Biochemist: This site mixes acidic and basic side chains with patches of nonpolar surface, so a binder has to cover the greasy parts without stranding charged groups away from water. The target is diphosphoinositol polyphosphate phosphohydrolase 3-alpha from Magnetospirillum.

Its sequence is: MPSPKTRLQFAAFPYRVVDGQPMVALVTSRETRRWILPKGQPEKRLKPHQVAEVEAYEEAGLIGRIVERPLCAFPSLKRLRSGREVPTEVVVFLLEVQHELDNWPERRQRQRRWMSPGEAAAVTGEAGLVPVLLEFEALWV

The starting design, a 67-residue minibinder, is: MINFTLEELSRLVTLAKYFLKKLKYRYRQLKKNGELTPEKDKEYRRRIREGKKSLREYKRRYKEAAQ

Folding the sequences together gives this model.
Amino acid sequence: MPSPKTRLQFAAFPYRVVDGQPMVALVTSRETRRWILPKGQPEKRLKPHQVAEVEAYEEAGLIGRIVERPLCAFPSLKRLRSGREVPTEVVVFLLEVQHELDNWPERRQRQRRWMSPGEAAAVTGEAGLVPVLLEFEALWV
Amino acid sequence: MINFTLEELSRLVTLAKYFLKKLKYRYRQLKKNGELTPEKDKEYRRRIREGKKSLREYKRRYKEAAQ
Repeated sequence: MPSPKTRLQFAAFPYRVVDGQPMVALVTSRETRRWILPKGQPEKRLKPHQVAEVEAYEEAGLIGRIVERPLCAFPSLKRLRSGREVPTEVVVFLLEVQHELDNWPERRQRQRRWMSPGEAAAVTGEAGLVPVLLEFEALWV
Repeated sequence: MINFTLEELSRLVTLAKYFLKKLKYRYRQLKKNGELTPEKDKEYRRRIREGKKSLREYKRRYKEAAQ
């Protein structure tokens, strides 16, 4: 389907199950310190889910099994260096976290926090992520 | 402490190499375009140095685990 130029971003949805309940990891954005998913822009030599996997490592220090089939997508905004904001579409890939590193590439620039999906929905700075988190929570009995 | 499997170490080496490659590329572009402030230069040099250290450590642990 042809569409207007919409910038794509690829995000990891890092989760693990603790005592039968899902937990999700969010990171702070570098400039505004808002709680977001680890994410990045398309890369020529990487498939979309591989970008998400790389960003989870770089931004969150999280390693695991990345699912190639997208979980979902949601609209967002990206702030350019000029200060102008442009619309983006964030395509989300599920990451089943197997390891949490103590030292990772961006640990000095970002905080990482594990939360229940409900807690994450309450604090995230990405309005489009809220329904994703609530739907994810609802999948678990 | 954390005992990574051989496969996990291989993946960490790959991820660390890729990050370091991207970081060096961004640093070179900032320098080429005249956008490298003293603060950015110090930051990128530190991140590159730390990335090299991580890569060396993951490679060393991979070799040990492979024996």

How do they fit together?

Structural biologist: Every structure and binding effect here is a prediction, and nothing is measured. The binder's first helix lays L12, L15 and F19 across target V54, Y57, I63 and P105, while its K22 meets a cluster of glutamates. The opening loop lies beside target H99 and L101, and the second helix passes target E106 and R108.

Biochemist: Let's compare each trial with the best design so far, the parent. What does the replacement K40Q do in the second helix?

Structural biologist: Predicted affinity is about the same. Neither lysine nor glutamine keeps a steady contact with the target. Salt bridges from binder K22 to target E55 and from binder R47 to target E106 drop out at no evident cost, and the starting design remains the parent.

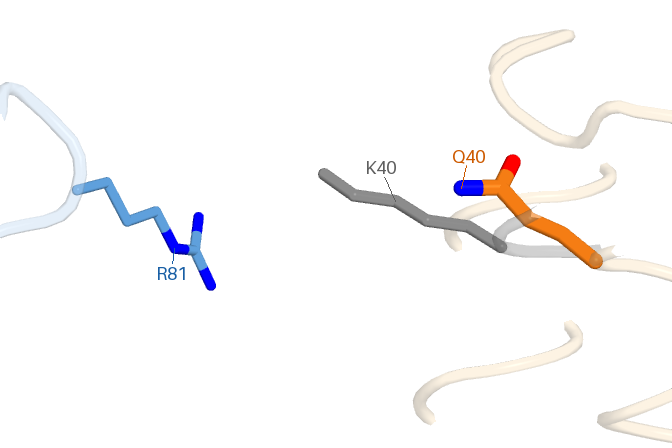
K40Q near target R81, with the old side chain gray, the new one orange and target residues blue. The close-ups each come from a single predicted structure, whose polar contacts are dashed; the description keeps to bonds found in a majority of the models.

Biochemist: What about A16Y in the first helix together with R46D in the second?

Structural biologist: The pair leaves predicted affinity roughly level, so neither is kept. Binder A16 only grazes target Y57, whereas tyrosine lies against it and forms a hydrogen bond. Aspartate removes a positive charge from beside target R108. But the binder shifts, gaining contact with target Q50 while its F4 leaves target L101 and its L12 leaves target Y57. Gains and losses may cancel.

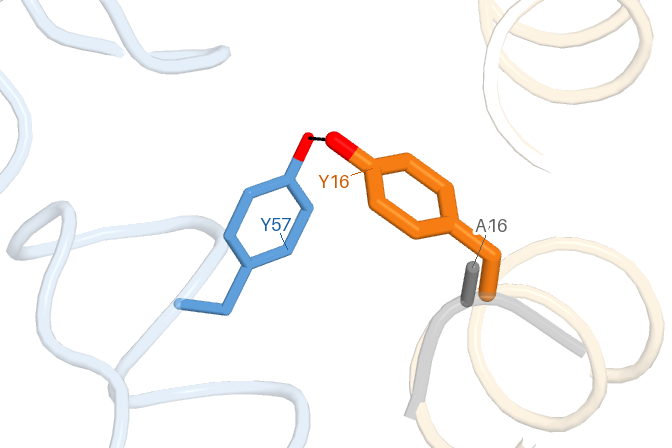
A16Y and target Y57, with the old binder laid onto the new pose.

Biochemist: And E8Q, early in the first helix?

Structural biologist: No real change in affinity is predicted, and the parent stays. Binder E8 rests against target H99 and hydrogen-bonds to it. Glutamine could in principle do likewise, but this variant has no reliable modelled position to confirm it.

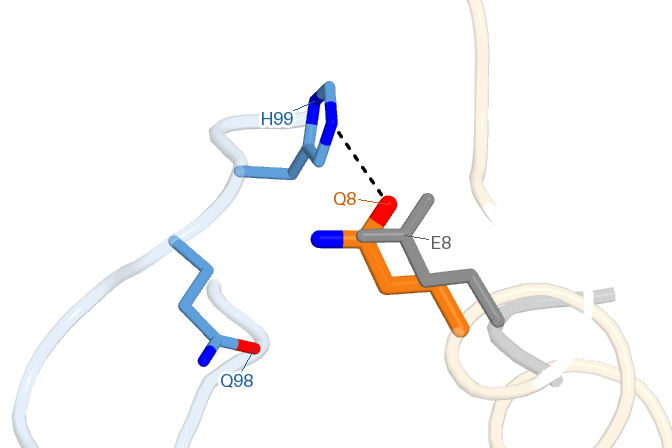
E8Q with target Q98 and H99.

Biochemist: How does E50D fare in the second helix?

Structural biologist: It is expected to bind about as well as the parent, and is set aside. Binder E50 forms a salt bridge with target R108, which the shorter aspartate hardly reaches. Binder R46 settles against that arginine, perhaps compensating.

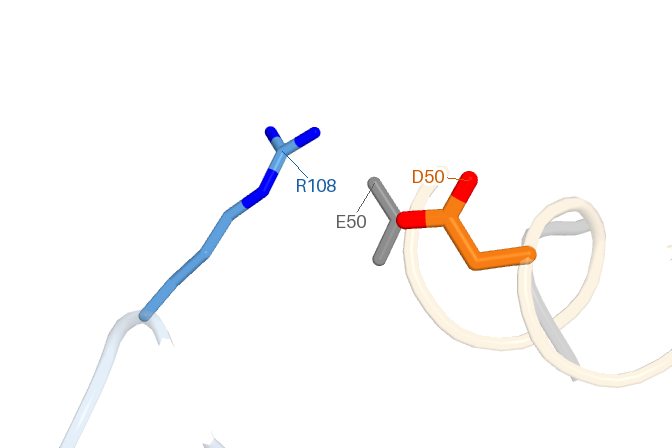
E50D with target R108.

Biochemist: A turn earlier, what does R46K do?

Structural biologist: Predicted affinity holds steady, so the parent does too. Lysine, like arginine, puts a positive charge near target R108, so any repulsion presumably persists. The salt bridges to target E55 and E106 also disappear.

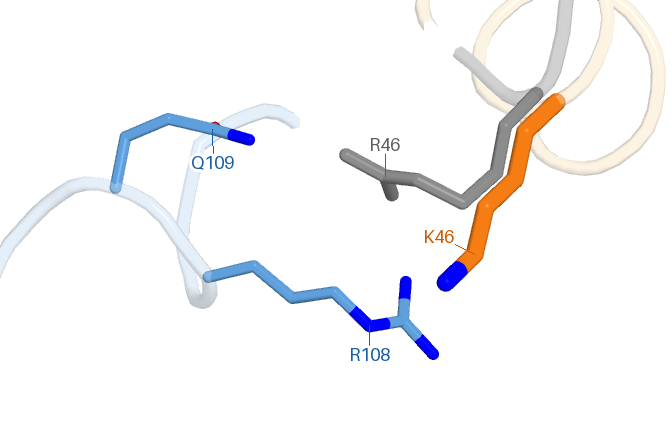
R46K with target R108 and Q109.

Biochemist: And Y58D, farther along that helix?

Structural biologist: Again predicted affinity hardly moves, and the replacement is not kept. Binder Y58 just brushes target Y57, L101 and N103, and aspartate makes no lasting contact, suggesting a peripheral position. Binder Y18 loses its hold on target E43, and binder E50 its bridge to target R108, without an apparent penalty.

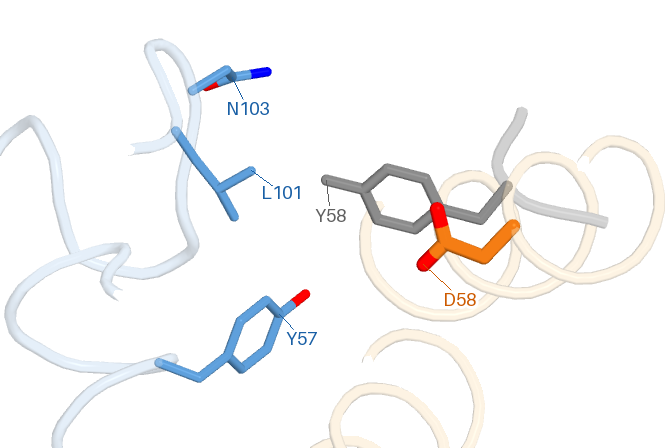
Y58D with target Y57, L101 and N103.

Biochemist: What happens with K22Y in the first helix?

Structural biologist: Predicted affinity falls. The parent's lysine makes salt bridges with target E43, E55 and E58. The variant cannot be placed with confidence, but a neutral, bulky ring is probably a poor substitute for a flexible cation among those carboxylates.

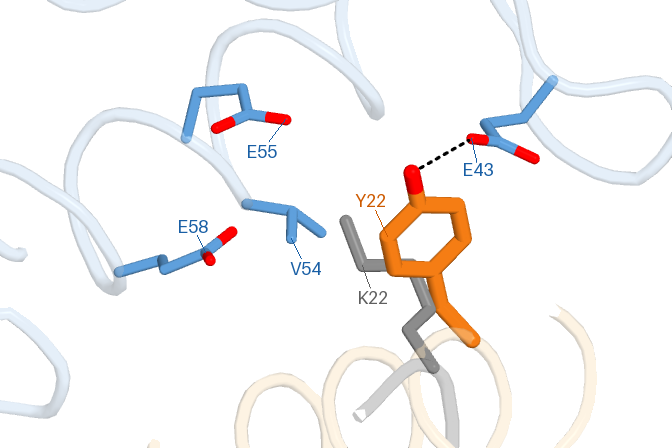
K22Y with target E43, V54, E55 and E58.

Biochemist: And A16K in the same helix?

Structural biologist: That is expected to be a weaker binder. Alanine lightly touches target Y57, and the lysine's contacts are uncertain. Size alone is a doubtful explanation, since tyrosine is tolerated here alongside R46D. The added charge may be the trouble.

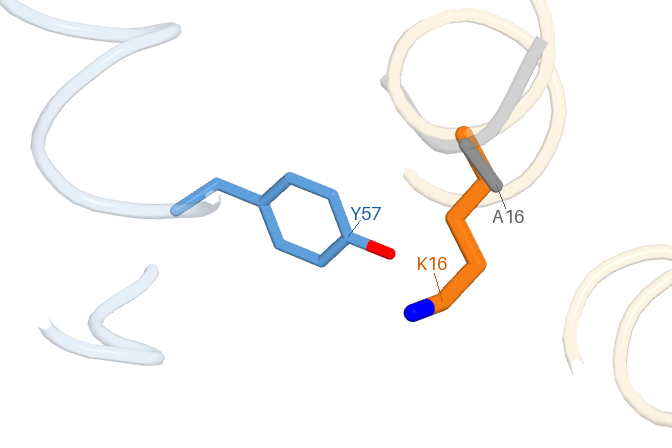
A16K and target Y57, with the variant laid onto the earlier design's pose.

Biochemist: What about Y18D with Y58F, one in each helix?

Structural biologist: Together they lower predicted affinity. Binder Y18 hydrogen-bonds to target E43 and covers target L46 and V54, while binder Y58 is marginal. No dependable arrangement emerges for the variant. Aspartate at 18 would give up packing and bring negative charge near a glutamate, a plausible cause, though the replacements are not tested separately.

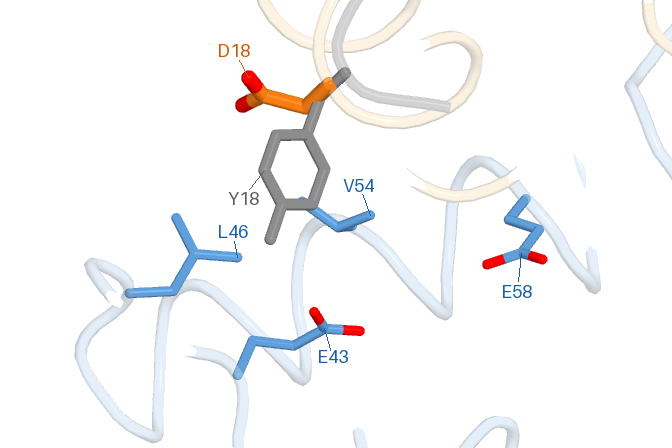
Y18D with target E43, L46, V54 and E58.

Biochemist: Back in the second helix, what does E50V do?

Structural biologist: Predicted affinity falls, so the starting design is still the parent. Valine cannot form glutamate's salt bridge with target R108, and where the variant sits is unclear. Since aspartate loses the bridge harmlessly, the cost may lie in removing the negative charge or in valine's poor fit to helices.

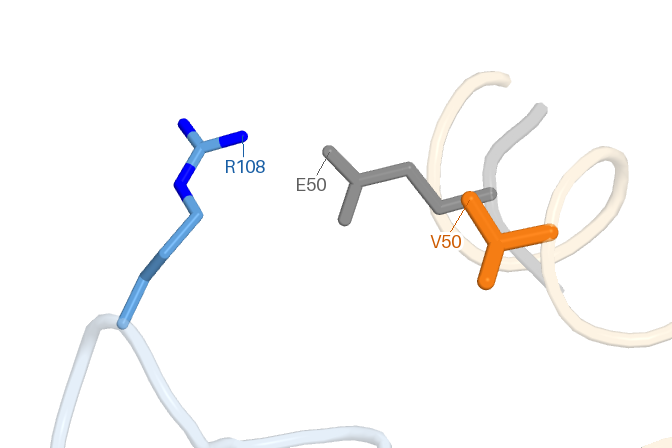
E50V with target R108.

Biochemist: How about I2Q in the opening loop, with R46Y in the second helix?

Structural biologist: Predicted affinity rises sharply, and this becomes the parent. Binder I2 only skims target H99 and E100, whereas glutamine hydrogen-bonds to the backbone of target E100 and D102 and lies against L101 and D102. At binder position 46, tyrosine exchanges a like-charge encounter with target R108 for a hydrogen bond. Either or both could account for the gain, which comes even though binder E50 loses its salt bridge and binder Y18 stops packing against target E43.

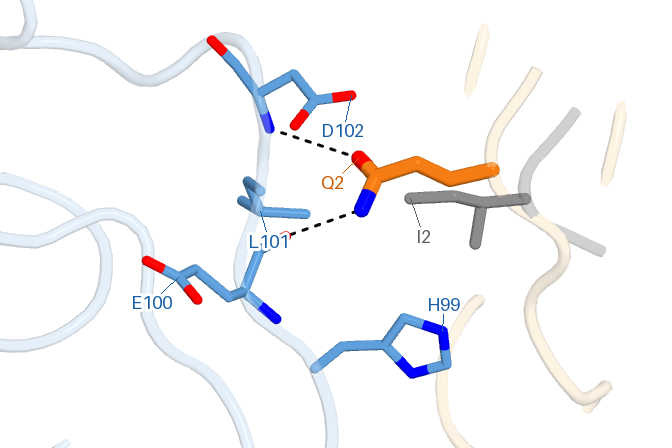
I2Q with target H99, E100, L101 and D102.

Biochemist: On that parent, what does Y18H do in the first helix?

Structural biologist: It is expected to be a stronger binder, and is carried forward. In the parent, tyrosine rests on target L46 and V54. Histidine keeps that packing and adds a hydrogen bond to target E43, so the smaller ring may place its donor better at this boundary between nonpolar and acidic surface. Binder Q2 meanwhile eases away from target D102.

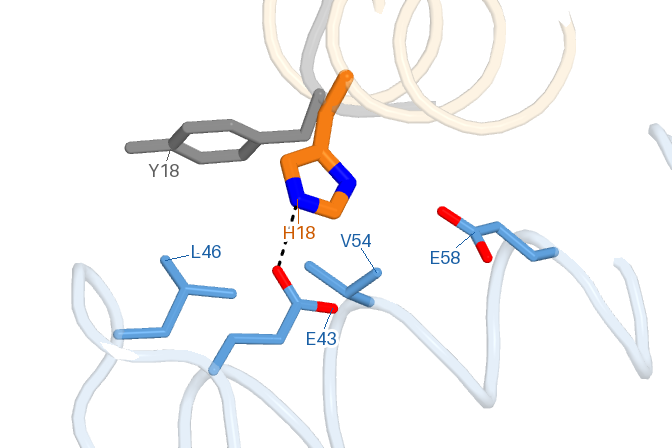
Y18H with target E43, L46, V54 and E58.

Biochemist: What about Q2M in the loop with F19M in the first helix?

Structural biologist: Predicted affinity falls steeply. In this parent, Q2 only lightly touches target H99, E100 and L101, while F19 sits against target E58 and P105. The variant's placement is too uncertain to give new contacts. It gives up both an amide and an aromatic ring, and this trial cannot divide the blame.

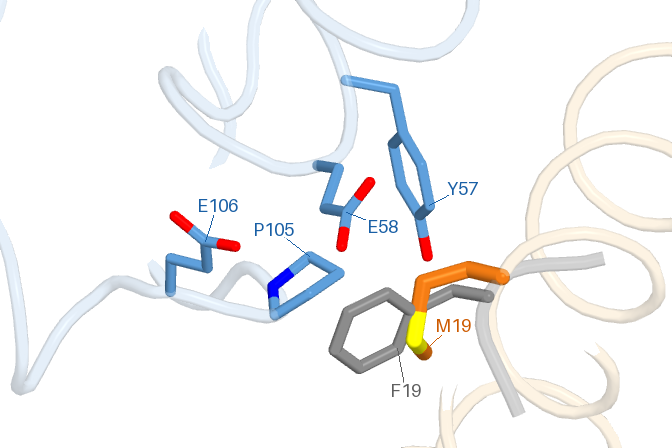
F19M with target Y57, E58, P105 and E106.

Biochemist: And K40R in the second helix?

Structural biologist: Expected affinity is essentially unchanged, so lysine stays. Both side chains put a positive charge near target R81, leaving the electrostatics much as they are.

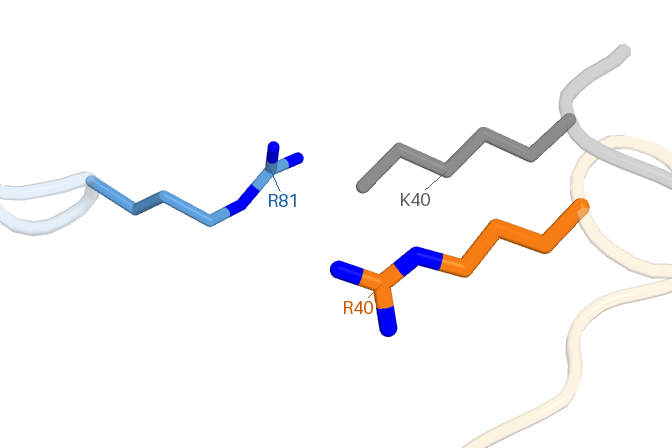
K40R with target R81.

Biochemist: What does Q2L do in the loop?

Structural biologist: This is expected to be a far weaker binder. Glutamine's light contacts with target H99, E100 and L101 give way to no persistent contact. That seems too little to explain so large a loss. Still, leucine, methionine and isoleucine side chains cannot hydrogen-bond to the target backbone as glutamine does in some of these designs, which may be what matters.

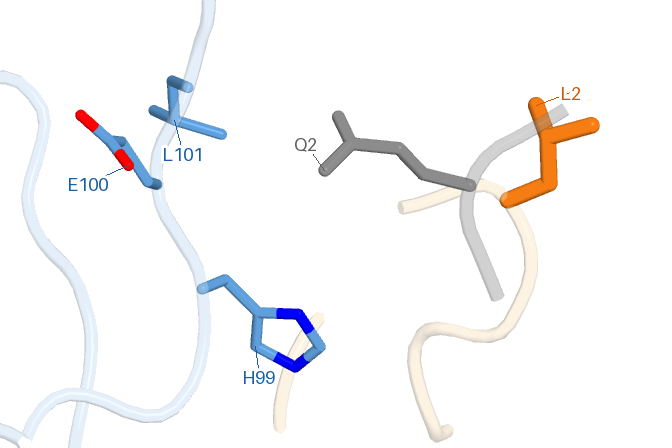
Q2L with target H99, E100 and L101.

Biochemist: And F4H in the same loop?

Structural biologist: There is a large fall in predicted affinity. Phenylalanine lies against both target H99 and L101, while histidine retains only H99. The smaller, more polar ring probably covers this patch less well.

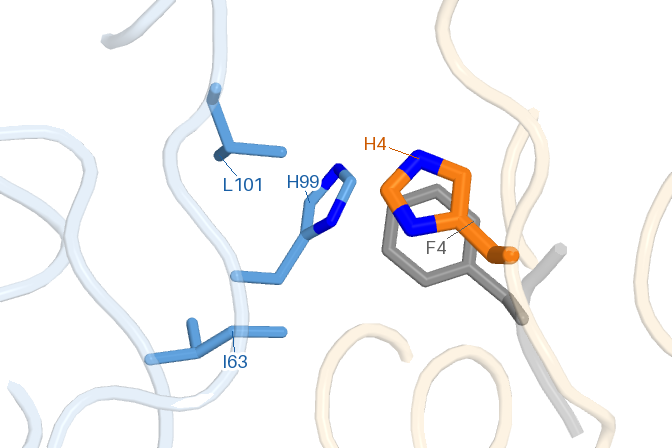
F4H with target I63, H99 and L101.

Biochemist: How does F19S fare in the first helix?

Structural biologist: It is expected to be a much stronger binder, and becomes the parent. Phenylalanine leans on target E58 and P105. Serine gives up P105 but nestles against target Y57 and E58 and hydrogen-bonds to E58. A hydroxyl likely suits that carboxylate better than a nonpolar ring does. The binder's own E43 also gains contact with target Q109.

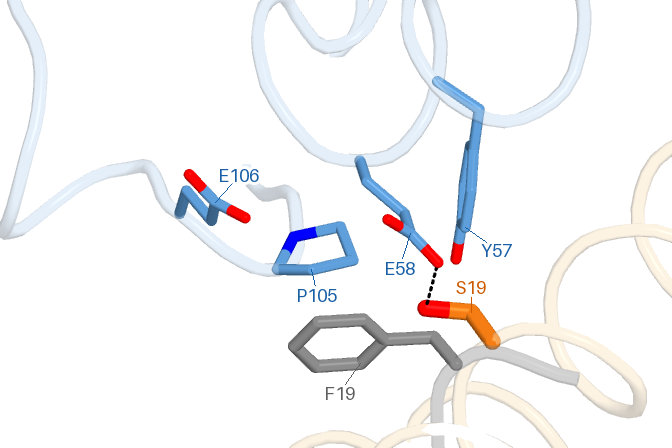
F19S with target Y57, E58, P105 and E106.

Biochemist: And E8Y, earlier in that helix?

Structural biologist: Predicted affinity falls, so glutamate stays. Tyrosine touches target I63 and H99 but lacks glutamate's hydrogen bond to H99. Binder Q2 also loses its bond to the backbone of target E100, and binder F4 and L12 come off target L101. The bulky ring seems to unsettle its neighbours.

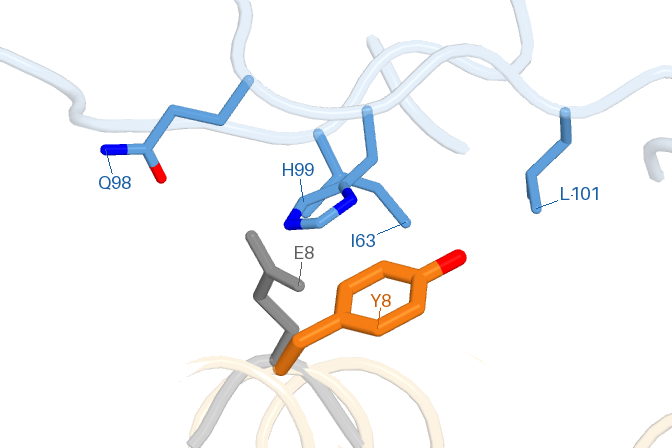
E8Y with target I63, Q98, H99 and L101.

Biochemist: Which design ranks highest overall?

Structural biologist: The one carrying I2Q, Y18H, F19S and R46Y. It is expected to be a far stronger binder than the start, and its interface is predicted with confidence.

Its sequence is: MQNFTLEELSRLVTLAKHSLKKLKYRYRQLKKNGELTPEKDKEYRYRIREGKKSLREYKRRYKEAAQ

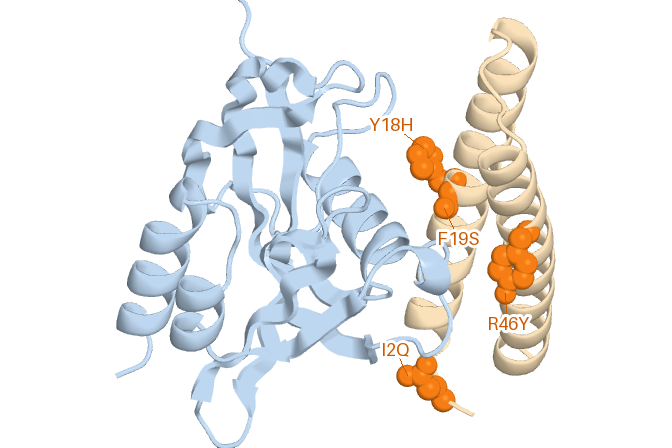
The whole final complex, with the target pale blue, the binder pale orange and side chains that differ from the start as orange spheres.

Biochemist: So what does this target want from a binder?

Structural biologist: The predictions favor a cation and compact hydrogen-bond donors facing the acidic cluster: binder K22 among target E43, E55 and E58, binder H18 beside target E43, and binder S19 beside target E58. Binder L12 and L15 cover the nonpolar surface around target Y57, though neither is varied.

Along target H99 to L101, they favor glutamine at binder position 2 to reach the backbone, phenylalanine at 4 for packing, and glutamate or glutamine at 8. Near target R108, the best design has tyrosine at 46, whose benefit is not separated from that of Q2, and an acidic residue at 50. Binder positions 40 and 58 appear less demanding.

The predictions disfavor a nonpolar side chain at binder position 2, histidine at 4, tyrosine at 8 or 22, lysine at 16, valine at 50 and probably aspartate at 18. Overall, they favor keeping the nonpolar patches covered while giving the polar groups around them suitable partners, even when that takes a smaller side chain.